The target is a phosphoesterase from a Planctomycetota bacterium, possibly a single domain of the full protein. Its sequence: MPATMFAFISDIHSNTEALSTVLADIDARGADKIYCLGDVIGYGPEPRVTLKTIMERCEFSLLGNHEHGAMFYATDFNPKARAAIEWTKAQLNDASFPRDENFRLWNYISEMPETQTVGDIMLVHGSPKDPVRDYTLPGDVADPERMAERYKKMGACRICFVGHSHVPGVYEDGNGFQSPEQVNGQFQVGDKKTIVNIGSVGQPRDGDPRLSYVTYDAEASTVNFHRLDYDYRATMSKIRATELPDYLADRLAVGR

The site was a stretch of helices and loops where a small hydrophobic patch lay among many charged side chains. The binder was a nanobody (VHH), which started as: QVQLVESGGGLVQPGGSLRLSCAASGIDFEYNVMGWYRQAPGKQRELVARSIPDERTEYADSVKGRFTISRDNDKSTVYLQMNSLKPEDTAVYYCNIDKGYGGPGGEPDSWGQGTQVTVSS

Predicted structure:
């Protein structure tokens, strides 16, 4: 029996085509557990389907800023993003579906934890400093004290997986940021505290339209980055058929 | 290729105001994270403010409520309005593009040459 291989997915953003593709790849690899790091909903056209799929397929999902925005006031979002959140909420409250189904979806969101630890692994949506809202961006390495606070907040954990920025890569204490290409798709976790951004399944923002996710071999301490084509044109058509702004469709084709 | 030109620095008395500008060229400005960093003598460079497209702005705690970042996509320009300036705000201010966000990974960030802000009586 191989040791434990974890699959980490994040920032699904209501994208069924990407979610179906990533789950098929995870099944083919034989991952033991699937964890979602949040933002199951928001931006995309099928929040109900993606929530139900995550509820069925993942050990849990963390609370992302879009789930937080859907439950509370979306004060951190600009007006276009707020309109997208309000549209998403309307889908989850759609009275044409059974009331108990709508309740089950909201209950799942309300129970999403902000942080989780699995062995020596920390899981958060944003960063160790602020689990829901703080972005960990490649440019942050230009502010060493900002990065040091995040590493300190990892406590006893040596590795932390995050999402939120939709830009995959590795932040290793003392070694800055390396993209998945710079590590040739594989990173061996050493003795330095390490933050791994797993990128976005449903809305990549690093200039590559392919979905992004990560597998982790916990016994070998090896991170593998995966990029997969998916039918984003189908997703784009679904968005254009809604009241969601067209730019949310346009961006999928360019990964920005 | 990518060029960033800062302006608007200078000498100002405590309690005064300055507005920094950073004109960008050679990028798809709308999709990039634009930021202002500063570095005072003998200190490490620190983030002051940044604008994440279609998301929120972020500020260092030391400037929150006093500084405002904004962008004009039509002019490809990011601004930093600095009010209620204090001597500890004295630094070289740099405009920055986070190249890891919205573009291919592995490219170094783009930086301007910096503009000096001095707050002194």
């Amino acid at each position: 029996m191989p040791a434990t291989m974890f699959a980490f997915i994040s920032d699904i953003h209501s994208n069924t085509e990407a979610l179906s593709t990533v789950l098929a790849d995870i099944d083919a690899r034989g991952a033991d557990k699937i964890y979602c790091l949040g933002d199951v909903i928001g931006y995309g056209p099928e929040p109900r389907v993606t929530l139900k799929t995550i509820m069925e397929r993942c050990e849990f999902s963390l609370l992302g800023n879009h789930e937080h925005g859907a439950m509370f006031y979306a004060t951190d979002f600009n007006p276009k993003a707020r309109a997208a959140i309000e549209w998403t909420k309307a889908q989850l409250n759609d009275a044409s579906f059974p009331r108990d189904e709508n309740f089950r979806l909201w209950n799942y969101i309300s129970e999403m934890p902000e942080t989780q630890t699995v062995g020596d692994i920390m899981l958060v949506h944003g960063s160790p400093k602020d689990p829901v809202r703080d972005y960990t961006l490649p440019g942050d390495v230009a502010d060493p004290e900002r990065m040091a606070e995040r590493y300190k907040k990892m406590g006893a954990c040596r590795i932390c997986f995050v999402g939120h920025s939709h830009v995959p890569g590795v932040y290793e204490d003392g070694n800055g940021f390396q993209s998945p290409e710079q590590v040739n798709g594989q990173f061996q976790v050493g003795d330095k505290k390490t933050i791994v951004n797993i990128g976005s399944v449903g809305q990549p923002r690093d200039g590559d339209p392919r979905l992004s996710y990560v597998t982790y071999d916990a016994e070998a301490s090896t991170v593998n980055f995966h990029r997969l084509d998916y039918d984003y044109r189908a997703t784009m058509s679904k968005i254009r058929a809604t009241e969601l702004p067209d730019y949310l469709a346009d961006r999928l084709a360019v990964g920005r | 290729q990518v060029q960033l030109v800062e302006s608007g620095g200078g000498l100002v008395q405590p309690g005064g105001s300055l507005r920094l500008s950073c004109a960008a060229s050679g990028i798809d400005f709308e999709y990039n994270v634009m930021g202002w960093y500063r570095q005072a003598p003998g200190k490490q460079r620190e983030l002051v403010a940044r604008s994440i497209p279609d998301e929120r702005t972020e500020y260092a705690d030391s400037v929150k409520g006093r500084f405002t970042i904004s962008r004009d996509n039509d002019k490809s320009t990011v601004y930093l309005q600095m009010n209620s300036l204090k001597p500890e705000d004295t630094a070289v201010y740099y405009c920055n593009i986070d190249k890891g966000y919205g573009g291919p990974g592995g490219e170094p960030d783009s930086w301007g040459q910096g503009t000096q802000v001095t707050v002194s009586s």

Numbering is sequential along each chain and follows no antibody scheme. All structures and effects described here were computed, and none was measured in an experiment.

In the starting model, the nanobody's CDR1 lay against target R256, CDR2 reached across target Y135 and L137, and CDR3 met target P138 and R205. The framework covered the target from G139 to R146. Each trial made two substitutions in the baseline, meaning the best design up to that point.

Trial 1 was Y31->E/E58->L. In CDR1, Y31 had rested against target R256, while E58 in CDR2 had formed a salt bridge with target R146, close to the like charge of D134. The result was a large predicted loss. The variant could not be placed reliably on the target, so its contacts were unknown. Giving up an aromatic contact and an ion pair together may have outweighed any relief from repulsion.

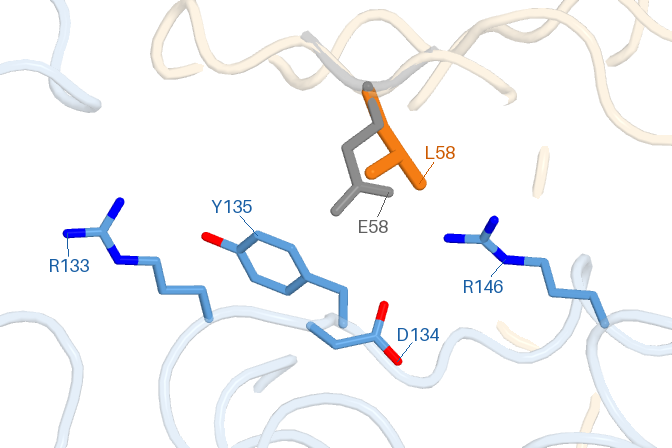
E58->L, with the variant laid onto the earlier pose, near target R133, D134, Y135 and R146 (old side chain gray, new one orange, target residues blue). Here and below, any dashes link polar atoms that lie close in one sampled model; only those that persist from model to model count as bonds in the text.

Trial 2, Y31->W/R50->Y, enlarged the ring beside target R256 and replaced a CDR2 arginine that had paired with target D140, touched L137 and hydrogen-bonded to the Y135 backbone. A large predicted loss followed. W31 reached target Y247, R251 and R256, and Y50 kept the L137 contact and hydrogen-bonded to D140. However, the pose shifted and binder D28 lost its salt bridge to R256. The extra aromatic surface apparently could not replace the charge pairing.

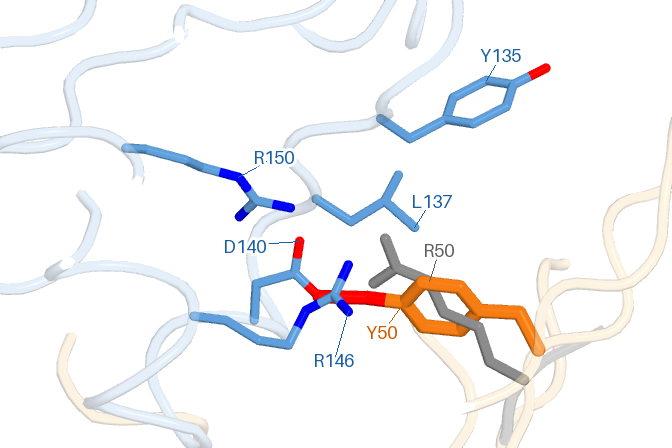
R50->Y among target Y135, L137, D140, R146 and R150.

Trial 3 tested V33->M/R56->S. V33 in CDR1 had touched target L137, and R56 in CDR2 had made a salt bridge to target D76 and a hydrogen bond to the R133 backbone. This gave a predicted loss. M33 still met L137, and S56 touched D76 without either polar bond. Binder I52 also came away from L137, so the longer methionine may have crowded that patch, although the two effects were not separated.

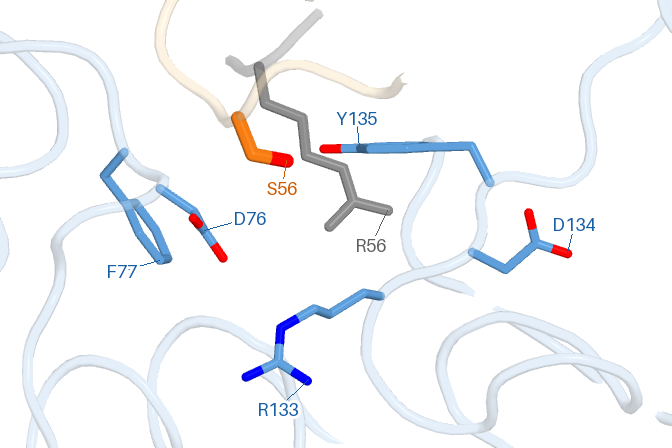
R56->S beside target D76, F77, R133, D134 and Y135.

In trial 4, I52->N/D54->N changed two CDR2 residues. I52 had lain against target Y135 and L137, and D54 had touched target Y247 while its backbone bonded to N78. The predicted loss was large, and no dependable binding pose emerged. A polar amide probably suited the hydrophobic patch poorly, though removing the charge at 54 could also have mattered.

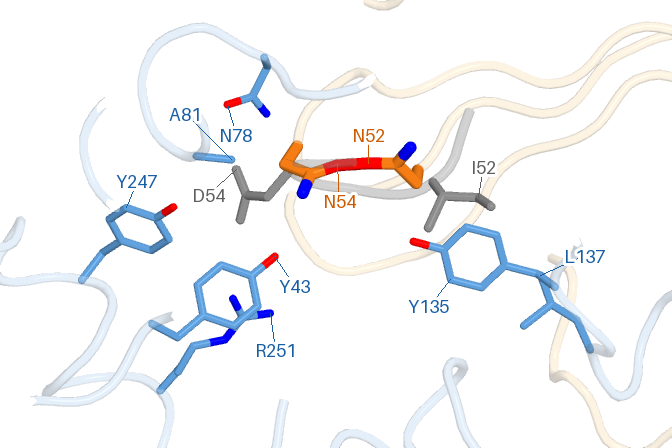
I52->N/D54->N, with the variant laid onto the earlier pose, near target N78, Y135, L137 and Y247.

Trial 5, Y31->F/D54->G, took the hydroxyl off the ring next to target R256 and removed the side chain next to target Y247. It too produced a large predicted loss, with the binder's placement uncertain. Glycine may have loosened CDR2, but a role for the tyrosine hydroxyl could not be excluded.

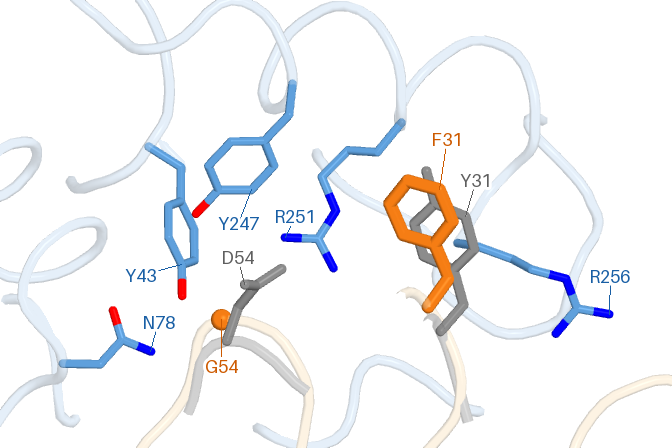
Y31->F/D54->G with target Y43, N78, Y247, R251 and R256.

Trial 6 made R50->I/G105->F. R50 had been the salt-bridge partner of target D140, whereas G105 in CDR3 had only grazed target S179 and D206. The pair brought a large predicted loss and left no trustworthy model of the complex. Isoleucine cannot pair with D140, which was a plausible cause, as was the new bulk in a glycine-rich loop.

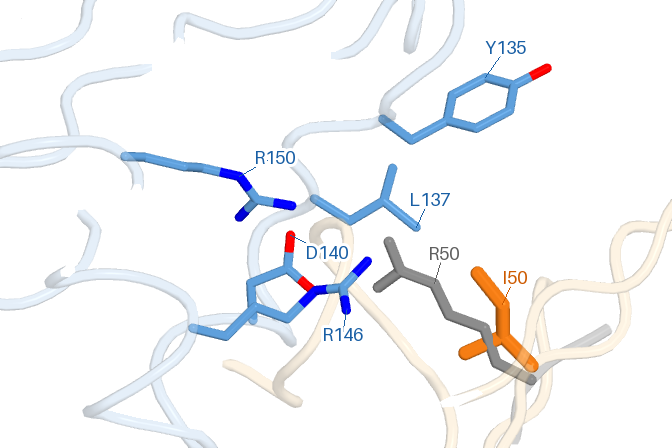
R50->I, with the variant laid onto the earlier pose, near target Y135, L137 and D140.

Trial 7 altered CDR3 with D98->Y/G105->L. D98 had contacted target P138 and hydrogen-bonded to the G139 backbone, and G105 had sat at the fringe of the interface. The prediction was essentially unchanged. Y98 lay against target L137 and G139, while L105 found no lasting partner. Packing by the ring may have made up for the missing hydrogen bond. Neither substitution was kept.

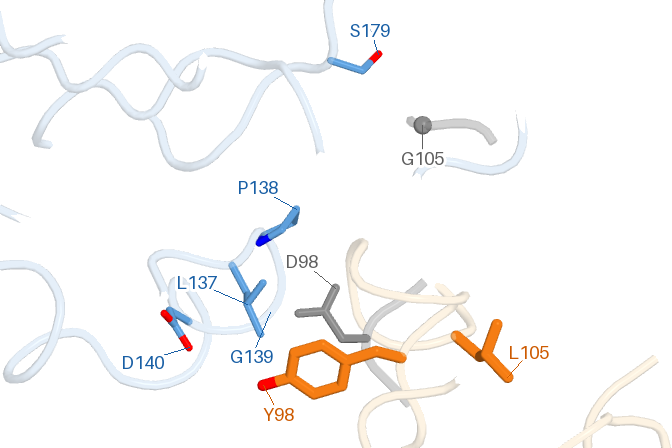
D98->Y/G105->L with target L137, P138, G139, D140 and S179.

Trial 8 was V33->I/I52->L, a conservative change to two residues that had both touched target L137, with I52 also meeting Y135. The outcome was a large predicted loss. No reliable pose remained to explain it, but since both side chains stayed hydrophobic, this patch may depend on their exact size and branching.

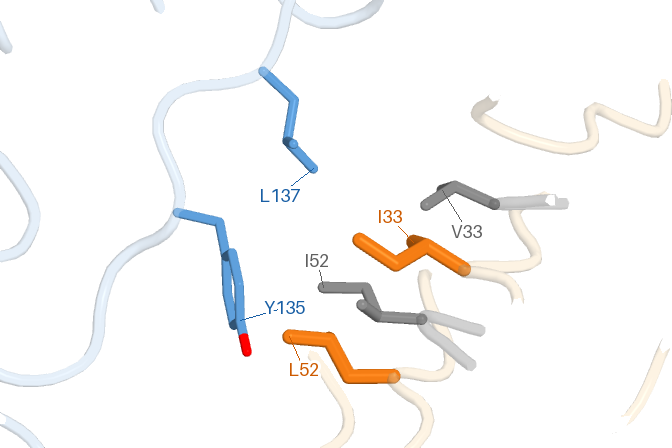
V33->I/I52->L beside target Y135 and L137.

Trial 9 introduced E55->D/G100->Q. E55 in CDR2 had hydrogen-bonded to target Y43 and Y135 and paired with R205, and G100 in CDR3 had brushed target P138, V167 and D206. There was no clear predicted gain or loss, so the baseline stood. The shorter D55 touched target N78, and Q100 met target P138 and F177. Binder D54 took over the bonds to Y43 and R205, suggesting that one acid could cover for its neighbour.

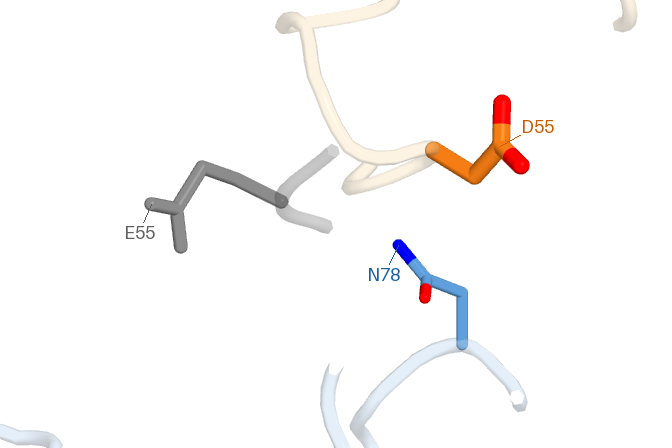
E55->D near target N78, with the old binder laid onto the new pose.

In trial 10, Y31->I/D109->E replaced the ring on target R256 and lengthened a CDR3 acid that had scarcely reached target G139. The variant showed a predicted loss. I31 still contacted R256, and E109 only skimmed target A142. New polar contacts appeared, including binder E30 with target K80, while others vanished, including binder D54 with target N78. A branched side chain may have matched the flat end of the arginine less well than tyrosine did.

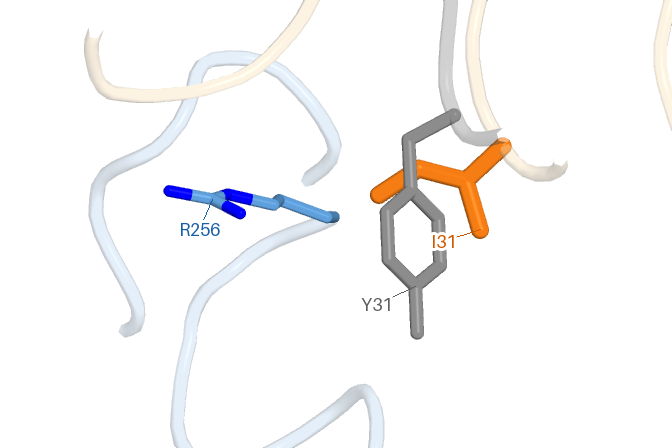
Y31->I beside target R256.

Trial 11 was N32->D/P108->L. N32 in CDR1 had made glancing contact with target R256, and P108 in CDR3 had no consistent partner. A predicted gain resulted, and this variant became the baseline. D32 formed a salt bridge with R256, while L108 stayed clear of the target. The new ion pair was the likelier cause, though removing a proline could also have changed how CDR3 sat.

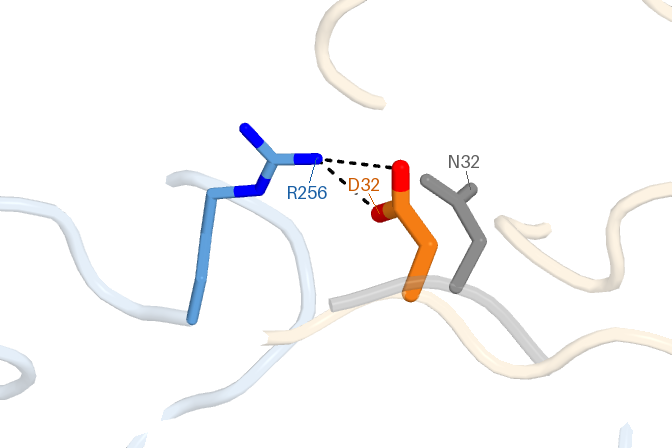
N32->D beside target R256.

Trial 12 applied Y31->S/R56->F to this baseline, in which Y31 had leaned on target R256 and R56 had bonded to the backbone of target R133. It came out as a predicted loss. S31 hardly reached R256, and F56 lay on target Y135 instead of R133. As in the earlier trials at position 31, losing the tyrosine's fit was a reasonable but unisolated explanation.

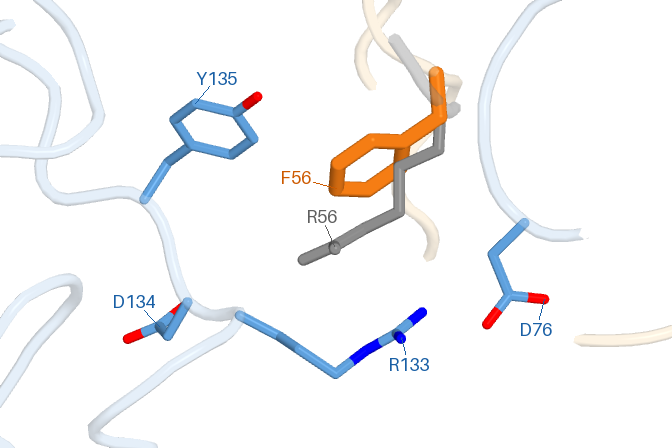
R56->F among target D76, R133, D134 and Y135.

Trial 13, D98->W/K99->Y, put two aromatic residues into CDR3. D98 had touched target P138 and bonded to the G139 backbone, and K99 had sat near the like charge of target R256. Together they gave a predicted loss. W98 contacted target P138 and V167 without the hydrogen bond, Y99 just grazed R256, and framework Y37 left target A142. Since tyrosine had been tolerated at 98, the greater bulk or the change at 99 seemed more likely responsible than the missing bond alone.

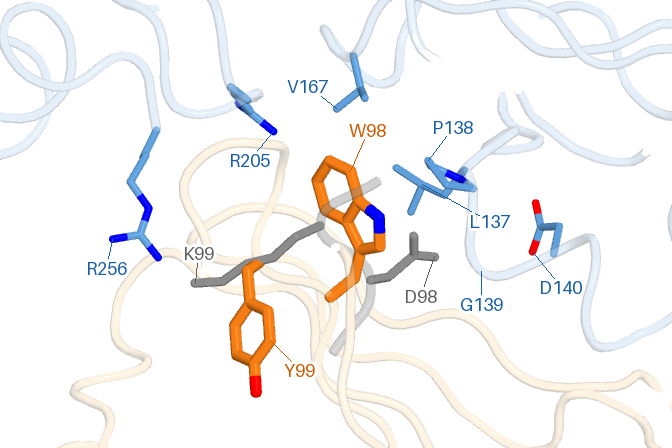
D98->W/K99->Y with target P138, G139, V167, R205 and R256.

Trial 14 tested R50->N/Y101->S. R50 had touched target L137 and paired with D140, whereas Y101 in CDR3 had no stable contact in this baseline. The result was a predicted loss. N50 made only faint contact with target L137, D140 and R146, as did S101 with target D206. The asparagine, shorter and uncharged, probably could not do the arginine's job.

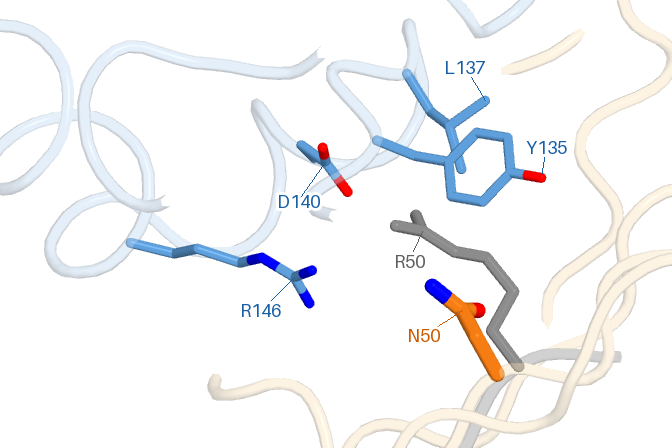
R50->N near target Y135, L137, D140 and R146.

Trial 15 made D28->S/Y101->A. In the baseline, D28 in CDR1 had only brushed target R256, and Y101 had no steady partner. The prediction stayed about level, and the pair was not carried forward. Neither new residue held a contact. This tolerance at 101 pointed to position 50 as the source of the previous trial's loss.

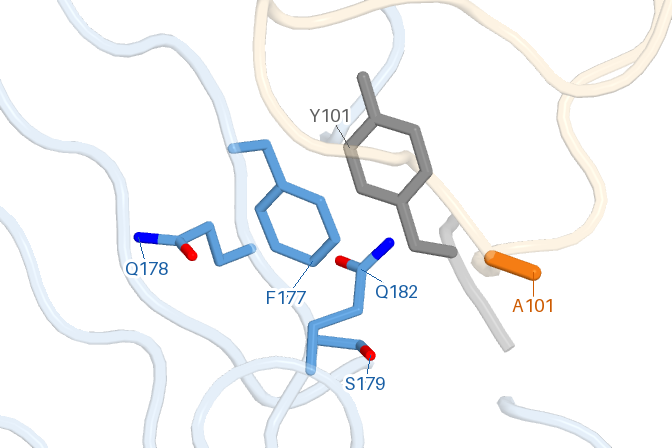
Y101->A with target F177, Q178, S179 and Q182.

In trial 16, K99->R/D109->N changed the lysine near target R256 and an acid that had been free of regular target contact. The variant earned a predicted gain and became the baseline. R99 still faced the like charge of R256, N109 found no partner, and binder R56 gained contact with target D76 while binder E55 lost its salt bridge to target R205. These contacts did not explain the gain.

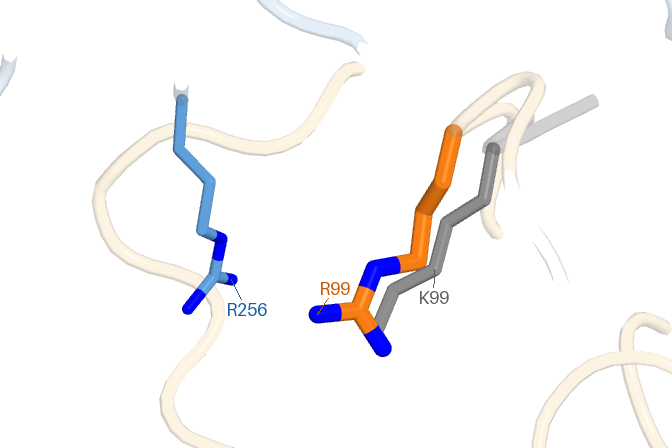
K99->R beside target R256.

Trial 17 was R56->S/N109->V. R56 had paired with target D76 and bonded to the backbones of D76 and R133, while N109 had made no lasting contact. This yielded a predicted gain, and both substitutions were kept. S56 only skimmed target D76 and Y135, but V109 settled against target P138 and G139. Salt bridges also formed from binder D28, D54 and E55 to target R256, K80 and R205, respectively. The added hydrophobic contact and a resettled CDR2 may both have helped. R56->S had been part of a predicted loss in trial 3, so its partner or its background presumably made the difference.

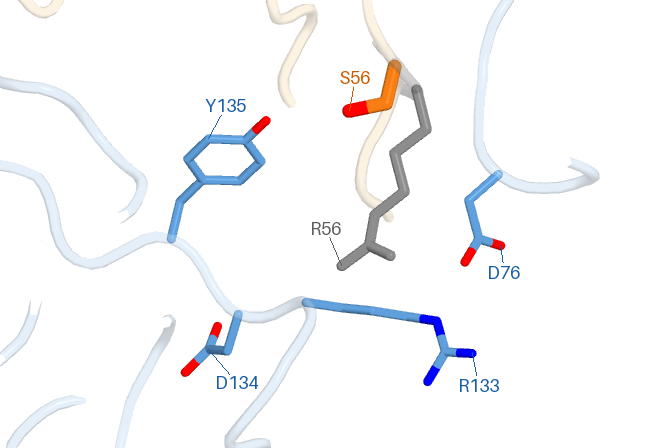
R56->S near target D76, R133, D134 and Y135.

The best design overall came from trial 17. It carried N32->D/R56->S/K99->R/P108->L/D109->V and showed a large predicted gain over the start, with a confidently modelled interface. Its sequence: QVQLVESGGGLVQPGGSLRLSCAASGIDFEYDVMGWYRQAPGKQRELVARSIPDESTEYADSVKGRFTISRDNDKSTVYLQMNSLKPEDTAVYYCNIDRGYGGPGGELVSWGQGTQVTVSS

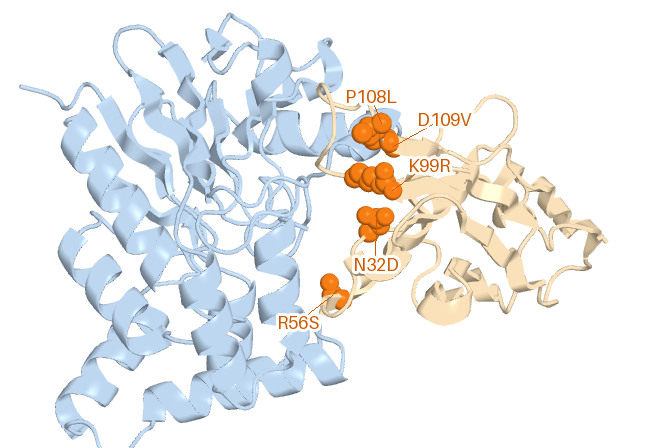
The whole final complex, with the target pale blue, the binder pale orange and the side chains that differ from the start as orange spheres.

The predictions favored a binder with closely fitted hydrophobic residues at the centre and complementary charges around them. Binder V33 and I52 covered target L137 and Y135, and a valine at 109 extended the packing to target P138 and G139. Binder R50 supplied a long, positive partner for target D140. Target R256 was best met by tyrosine at 31 with an acid at 32, and acids at 54 and 55 matched target K80 and R205. Framework Y37, Q44, L47 and W111 also contacted the target but were never varied.

Binder positions 28, 56 and 101 could take smaller residues in at least one setting. Every variant that replaced Y31, V33, R50, I52 or D54 showed a predicted loss, although each carried a second substitution. The predictions therefore favored keeping those residues, avoiding even conservative swaps beside target L137, and not trading the salt bridge to D140 for aromatic or hydrophobic bulk.